# A nanobody against ribosome-associated translation inhibitor RaiA from Nitrospirales

Target sequence: MDEQSLDVKIESRNVGMTPRWKAEIGRRTEALQTDTIRIIHARVTLTKNAHHKKGADNAEALVVVTLPRRRTVTARKESKTFEEAIRSAFQAIEHELEKIEEKRLARNAKAIAKKTEKAMLLTAV

Starting nanobody, numbered sequentially along the chain: QVQLVESGGGLVQAGGSLRLSCAASGFTVSEAWMYWYRQAPGKEREWVAAITPGGDSTEYADSVKGRFTISRDNAKNTVYLQMNSLKPEDTAVYYCYVARKGEYWGQGTQVTVSA

Structure prediction before any mutation:
């Protein structure tokens, strides 16, 4: 069971989707992957929200990233422009993925130490 | 190691055509979003076209839509940009790009369109 191609679904609400936003979302989604982080699926929704006050941040980007074993990472950001909302949401996703990877590495180091201790005990006279 | 090598640039008269190639190594082009960008002298690099994994969708900047076609040949691990009805404003260095475990750019290939 080898790696699947990254699947990216992009939609918009209350705003017309542009080719530039699709291309940028694809680029940023691909850039999230590392040697140790694999992304199975990403869903990105761009929404123009109604706000009561003029000048409010009403361009929303919702990014939901699916990792192996059905783990998900989600970020939702609002800004004055969709370009900024997309950037901010993907930055938040990237930070969460870094935390996940840090925790994984810590668990692996702990497990290795435990196996080494067990092996040393089994070989003691 | 990801590498991208563009070729096919040159000098062409307005209304002419060129086909650019981007030979990729270190990854499989059908598994990634592949991009073309361009940079004219004194201007910022701009996005031109993208093709999705599997090739089920292509996207184009408004300035090239209907004239340029992005495609790929999975057997050759190569991405193409077919450029038709070329205009002097298409003059630029064209770059192949992928974001896969880092950002990777080719060296670029010069396209010059004379009036």
């Amino acid at each position: 069971m080898d790696e699947q191609s990254l699947d990216v679904k992009i939609e918009s609400r209350n705003v017309g989707m542009t080719p530039r936003w699709k291309a940028e979302i694809g680029r940023r989604t691909e850039a999230l992957q590392t040697d140790t982080i694999r992304i199975i699926h990403a869903r990105v929704t761009l929404t123009k929200n109604a706000h009561h006050k003029k000048g409010a941040d009403n361009a929303e980007a919702l990014v939901v990233v699916t990792l192996p074993r059905r783990r998900t990472v989600t970020a939702r950001k609002e800004s004055k422009t969709f370009e900024e909302a997309i950037r901010s949401a993907f930055q938040a996703i990237e930070h969460e993925l870094e935390k996940i990877e840090e925790k994984r590495l810590a668990r692996n180091a702990k497990a290795i130490a435990k196996k080494t201790e067990k092996a040393m005990l089994l070989t003691a006279v | 190691q990801v590498q991208l090598v563009e070729s096919g640039g040159g000098l062409v008269q307005a209304g002419g055509s060129l086909r650019l190639s981007c030979a990729a190594s270190g990854f499989t082009v059908s598994e990634a979003w592949m991009y073309w960008y361009r940079q004219a002298p004194g201007k910022e690099r701009e996005w031109v076209a993208a093709i999705t994994p599997g090739g089920d969708s292509t996207e184009y900047a408004d300035s090239v839509k209907g004239r340029f076609t992005i495609s790929r040949d999975n057997a050759k691990n190569t991405v193409y940009l077919q450029m038709n009805s070329l205009k002097p404003e298409d003059t630029a260095v064209y770059y192949c790009y992928v974001a896969r475990k880092g950002e990777y750019w080719g060296q670029g290939t010069q396209v010059t369109v004379s009036a």

All structures here are computed, and every verdict on binding is a prediction from the modeled interface, not a measurement.

## The target helix and its flanking loops

The first mutant, P53F + E103Q, is a much poorer predicted binder than the reference, which is the starting nanobody. Binder P53, in CDR2, only grazes target S5, L6 and E30, while E103 in CDR3 forms a salt bridge with target R27. Phenylalanine adds bulk and glutamine removes the charge needed for that bridge. The mutant has no reliable pose, so its new contacts are unknown.

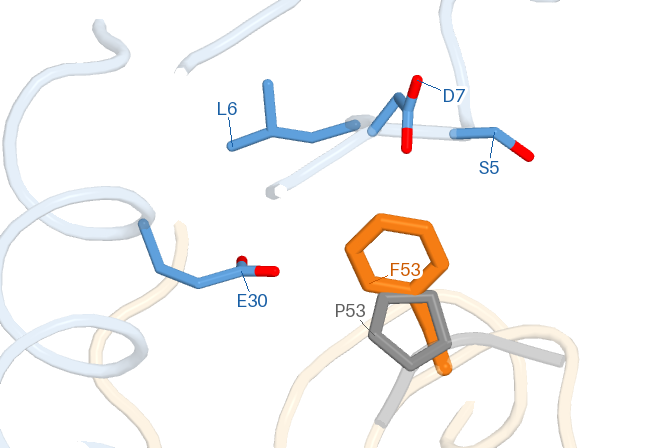
P53F near target S5, L6, D7 and E30, with the old side chain in gray, the new one in orange and target residues in blue. Here and below, any dashes link polar atoms that lie close in one sampled model; only those that persist from model to model count as bonds in the text.

With P53D + A99L, predicted binding is sharply reduced. In the reference, the small CDR3 residue A99 rests against E30 and A31 of the target helix. Leucine may crowd that spot, and aspartate at binder position 53 could repel target E30. Both ideas are inferences, since the model cannot place this mutant with confidence.

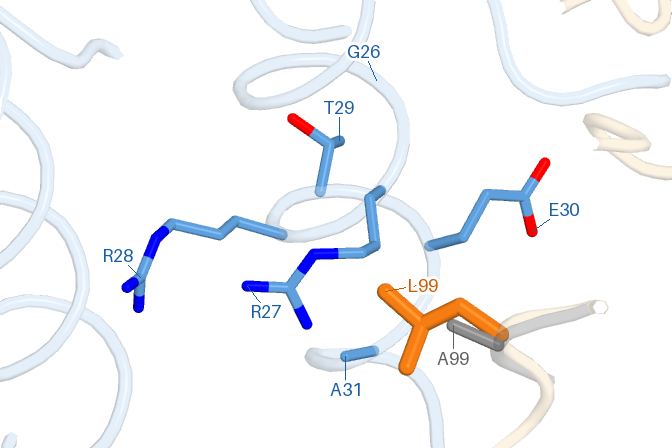
A99L overlaid on the reference pose, beside target G26 through A31.

Y97E + K101E is computed to be strongly unfavorable, and no dependable complex emerges. Both positions are in CDR3: Y97 lies against target R27, and K101 against T34 and D35 in the loop after the helix. Glutamate could in principle pair with R27, but it lacks tyrosine's broad ring. At position 101, it would put a negative charge next to the acidic target D35.

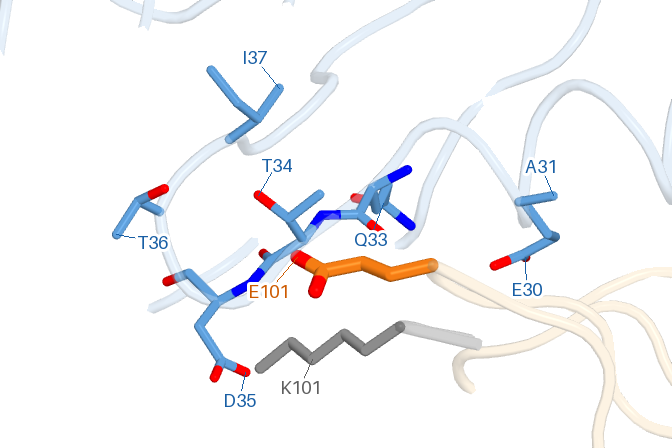
K101E overlaid on the reference pose, near target Q33, T34 and D35.

Predicted affinity decreases steeply for P53D + E59Q. Binder E59, in CDR2, touches target P19 and K22 and makes a salt bridge with the lysine. Glutamine keeps the shape but cannot supply the charge. With the pose uncertain and P53D also present, the loss cannot be assigned to that bridge alone.

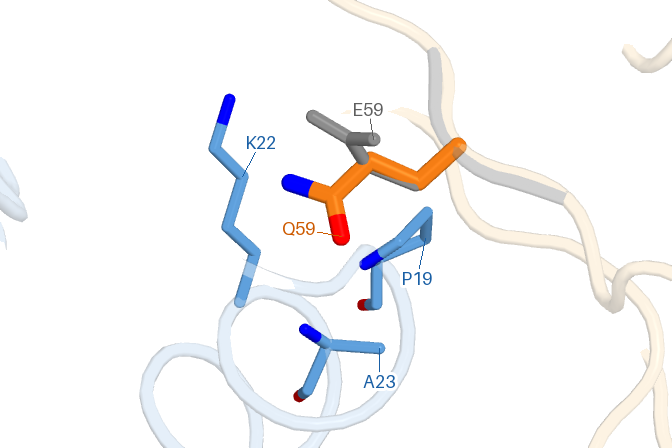
E59Q overlaid on the reference pose, with target P19, K22 and A23.

Y35V + A99T also makes a far poorer predicted binder, without a trustworthy pose. Binder Y35, in CDR1, lies against target A23 and R27 and hydrogen bonds to their backbone. Valine has neither the reach nor the hydroxyl to do this. Threonine meanwhile adds a branched side chain where binder A99 meets the helix.

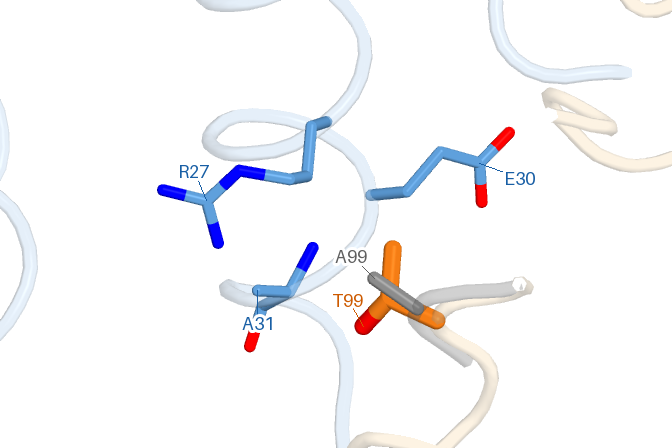
A99T overlaid on the reference pose, next to target R27, E30 and A31.

For Y97D + K101R, predicted binding is greatly reduced and the docking is unresolved. Arginine preserves the positive charge near target D35, though in a bulkier form, while aspartate removes the ring that rests on target R27. An opposite charge may be a poor substitute for that packing, but the two changes are not tested apart.

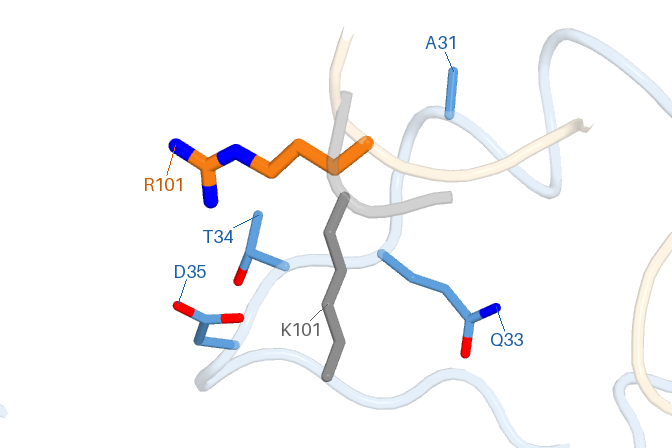
K101R overlaid on the reference pose, among target A31, Q33, T34 and D35.

The pair A99S + K101M is computed to be highly unfavorable. Serine adds only a hydroxyl beside target E30 and A31. Methionine keeps much of lysine's length but drops its charge, so a lost attraction to target D35 is one possible cause. The model offers no settled pose in which to check this.

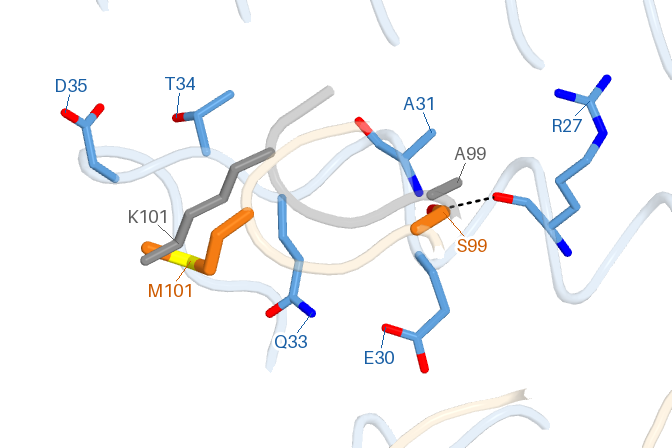
K101M and A99S, with target R27, E30, A31, T34 and D35.

A50K + Y97K brings a large decrease in predicted affinity, again with no credible placement. Binder A50, in CDR2, only brushes target A23, and Y97 contacts target R27. The two lysines would bring positive charge toward a helix that already carries K22 and R27, which may be repulsive.

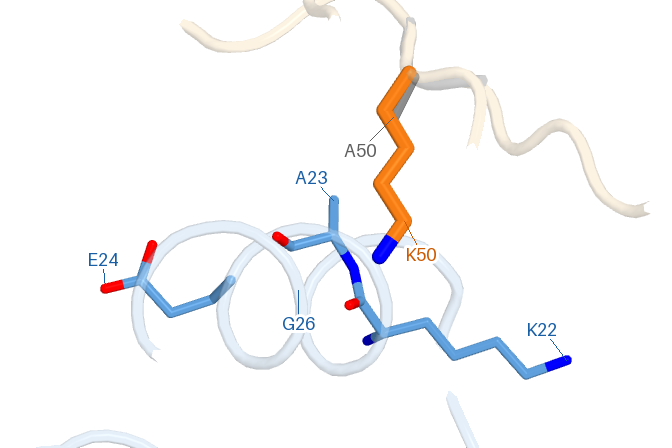
A50K overlaid on the reference pose, facing target K22, A23, E24 and G26.

Predicted binding is heavily reduced by S30Y + Y35R, and the mutant's position on the target is uncertain. Binder S30, in CDR1, has no consistent target contact to lose. Replacing Y35, however, removes the hydroxyl that bonds to the helix backbone and would set an arginine beside target R27. That makes Y35R the likelier cause, and the starting nanobody remains the reference.

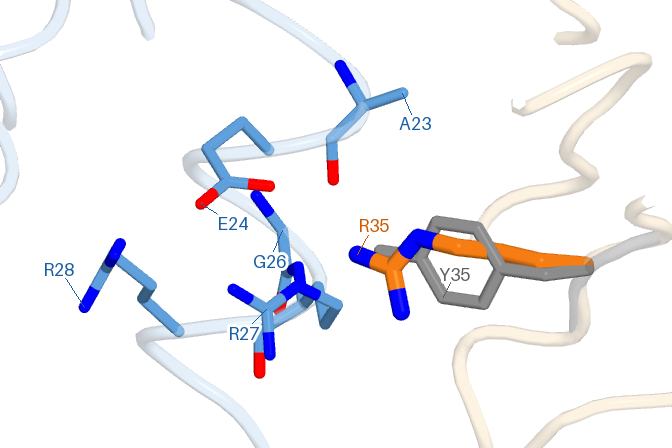
Y35R overlaid on the reference pose, near target A23, G26 and R27.

## The target's N-terminal loop and E30

E31N + A99N is a much better predicted binder and becomes the reference. Binder E31, in CDR1, makes only glancing contact with target S5, L6 and E30. Its replacement, N31, rests on S5 and hydrogen bonds to the backbone of target E3. Binder N99 keeps alanine's contacts with target E30 and A31.

Elsewhere, binder P53 settles against target S5, and binder R100 gains a salt bridge with target E3. Removing a negative charge near the target's E3 and E30 plausibly lets its N-terminal loop come closer, although neither change is tested alone.

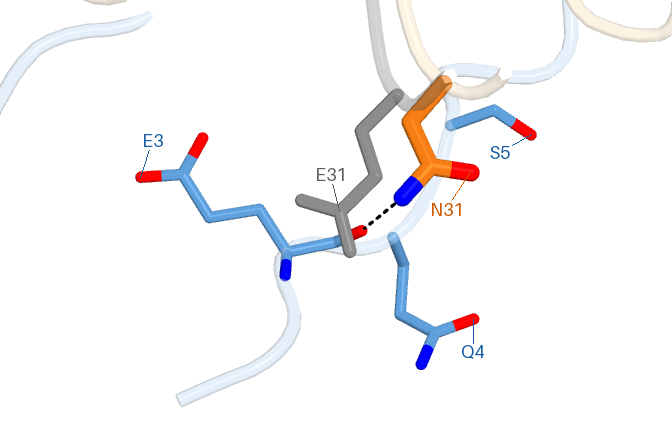
E31N beside target E3, Q4 and S5.

Against this new reference, N31F + K101S is computed to be very unfavorable. Binder F31 lies along target E3, Q4 and S5, but its ring cannot make asparagine's hydrogen bond. The short S101 only skims target Q33, T34 and D35, whereas lysine sits firmly against the latter two. Either loss could contribute.

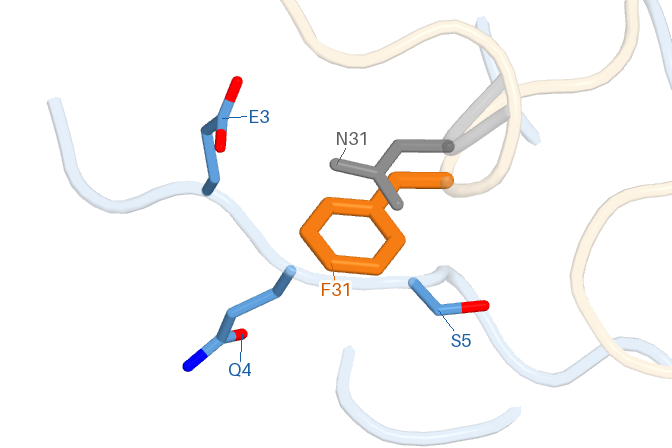
N31F with target E3, Q4 and S5.

With P53D + S57A, predicted affinity decreases markedly and no reliable pose is found. Binder P53 now contacts target S5, while S57, also in CDR2, hardly reaches target K22. Since P53D has also fared badly with two other partners, proline's compact ring or its restraint on the loop may matter.

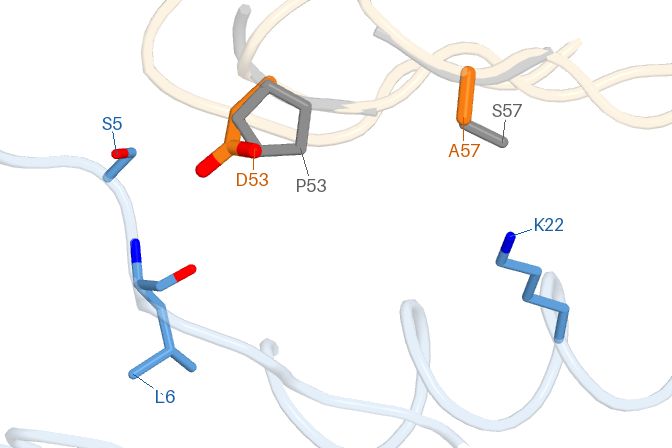
P53D and S57A overlaid on the reference pose, with target S5, L6 and K22.

Predicted binding is improved by A32H + R100Y, which is carried forward as the reference. Binder A32, in CDR1, scarcely meets target E30, whereas H32 reaches far enough to lie against it and form a hydrogen bond. The backbone of binder W33 also gains a hydrogen bond to E30. In CDR3, Y100 keeps contact with target E3 but gives up arginine's salt bridges to E3 and E30, and binder P53 loses its packing against target S5. The new bonds around E30 may outweigh these losses.

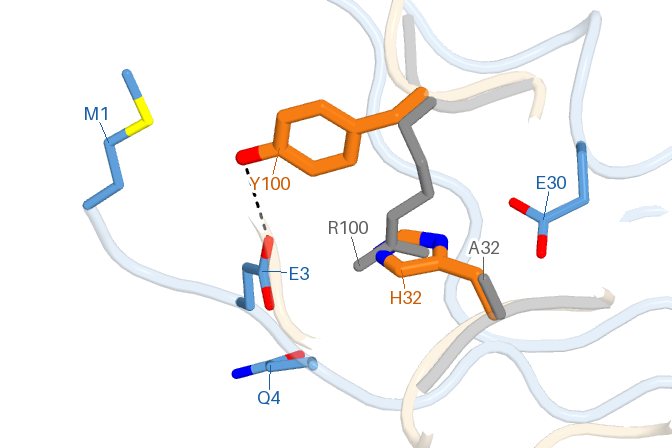
R100Y and A32H, with target M1, E3, Q4 and E30.

N31L + Y100R leaves predicted binding essentially unchanged, so the reference stays. In this reference, binder N31 rests against target Q4 and S5, and leucine contacts E3 and S5 instead. Arginine at position 100 restores a salt bridge to target E3 in place of tyrosine's packing. Both positions appear to allow some variety, unless the two effects cancel.

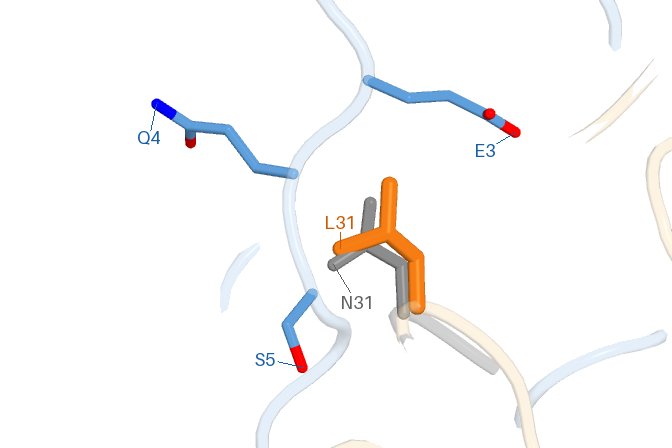
N31L next to target E3, Q4 and S5.

## The helix from A23 to A31

Y35L + N99W is a far poorer predicted binder and cannot be docked with confidence. Leucine is hydrophobic but cannot reproduce the hydrogen bonds from binder Y35 to the backbone of target A23 and R27. Tryptophan is much larger than the asparagine that fits against target E30 and A31, and may hold the two surfaces apart.

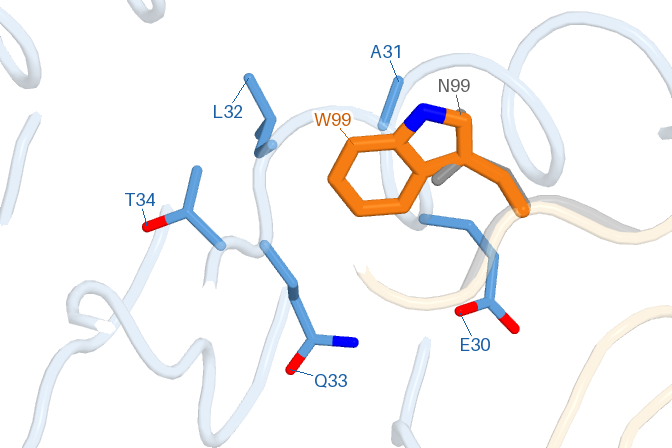
N99W overlaid on the reference pose, beside target E30 through T34.

For N99G + Y100R, the computed effect is strongly unfavorable. With no side chain, binder G99 keeps only faint contact with target E30 and A31. Binder R100 just grazes E30 and makes no bridge to target E3, and binder N31 loses its packing against target Q4. Because Y100R is tolerated alongside N31L, glycine is the likelier cause, perhaps through lost packing and a looser CDR3.

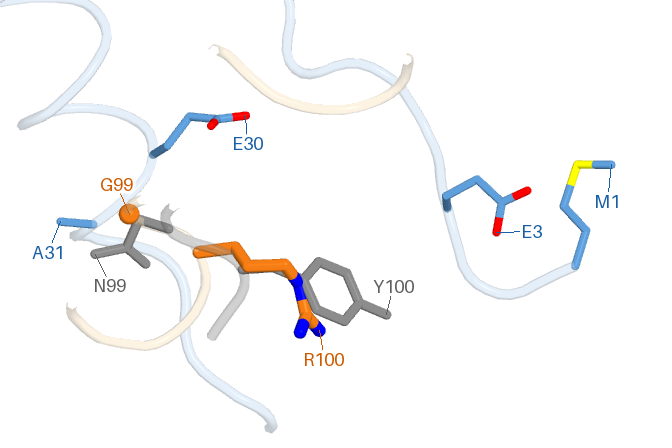
N99G and Y100R, with target M1, E3, E30 and A31.

Predicted affinity decreases substantially with S30K + Y35W, which yields no convincing pose. Binder S30 has only a marginal contact with target S5. Tryptophan keeps position 35 aromatic, but it is wider than tyrosine and has no hydroxyl. The site against target A23 and R27 may therefore need tyrosine's particular geometry.

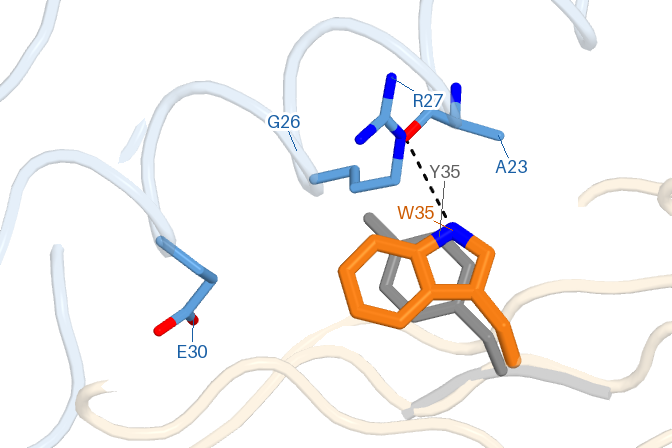
Y35W near target A23, G26, R27 and E30.

Y35G + Y97R leaves predicted binding severely reduced and the pose undetermined. It removes both binder tyrosines that contact target R27. Glycine would leave a gap where Y35 bonds to the helix backbone, and arginine at position 97 would place like charges together.

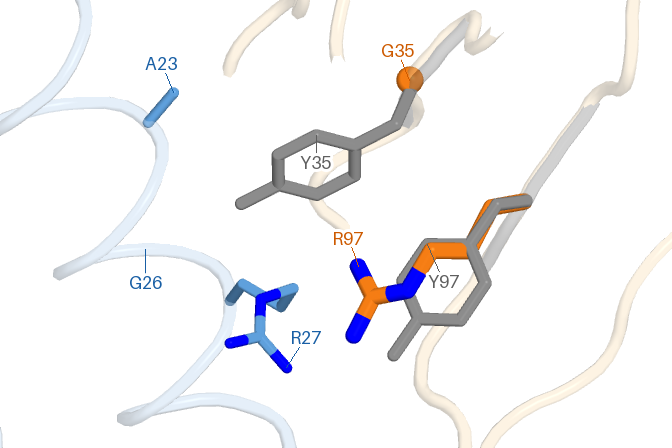
Y35G and Y97R overlaid on the reference pose, with target A23, G26 and R27.

## The whole interface

The best design is the starting nanobody with E31N + A32H + A99N + R100Y. It is a much better predicted binder than the start, and its interface is modeled with confidence.

Final sequence: QVQLVESGGGLVQAGGSLRLSCAASGFTVSNHWMYWYRQAPGKEREWVAAITPGGDSTEYADSVKGRFTISRDNAKNTVYLQMNSLKPEDTAVYYCYVNYKGEYWGQGTQVTVSA

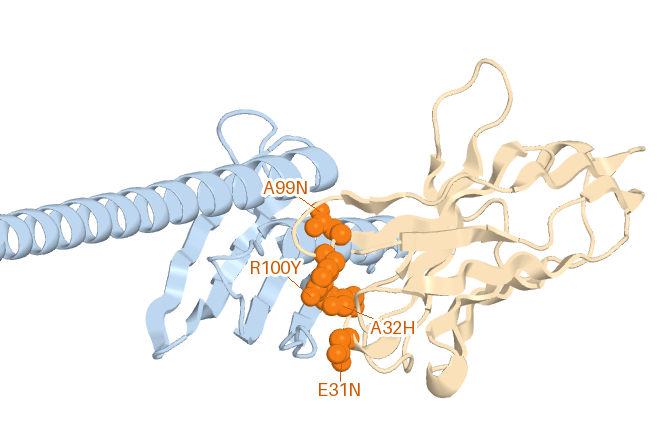
The final complex, with the target in pale blue, the binder in pale orange and side chains that differ from the start as orange spheres.

The predictions favor aromatic side chains along the target helix. Binder W47, in the framework, covers target P19, R20 and A23, and binder W33 covers target I10, K22, G26 and E30, though neither tryptophan is varied. Binder Y35 and Y97 both meet target R27, with Y35 also bonding to the helix backbone. Every mutant that replaces either tyrosine is a far poorer predicted binder.

Around this core, the predictions favor keeping complementary charges: binder E59 for target K22, K101 for target D35, and E103, which pairs with target R27 in the starting model. Target E30 appears to suit a hydrogen-bonding partner such as binder H32, with a compact side chain such as asparagine at binder position 99. Toward target E3, Q4 and S5, the favored designs have neutral asparagine or leucine at binder position 31 and tyrosine or arginine at 100.

The predictions argue against charged residues at binder position 97, glycine or bulky residues at 99, and replacing Y35, P53 or K101. All changes are made in pairs, so these preferences for individual positions remain inferences.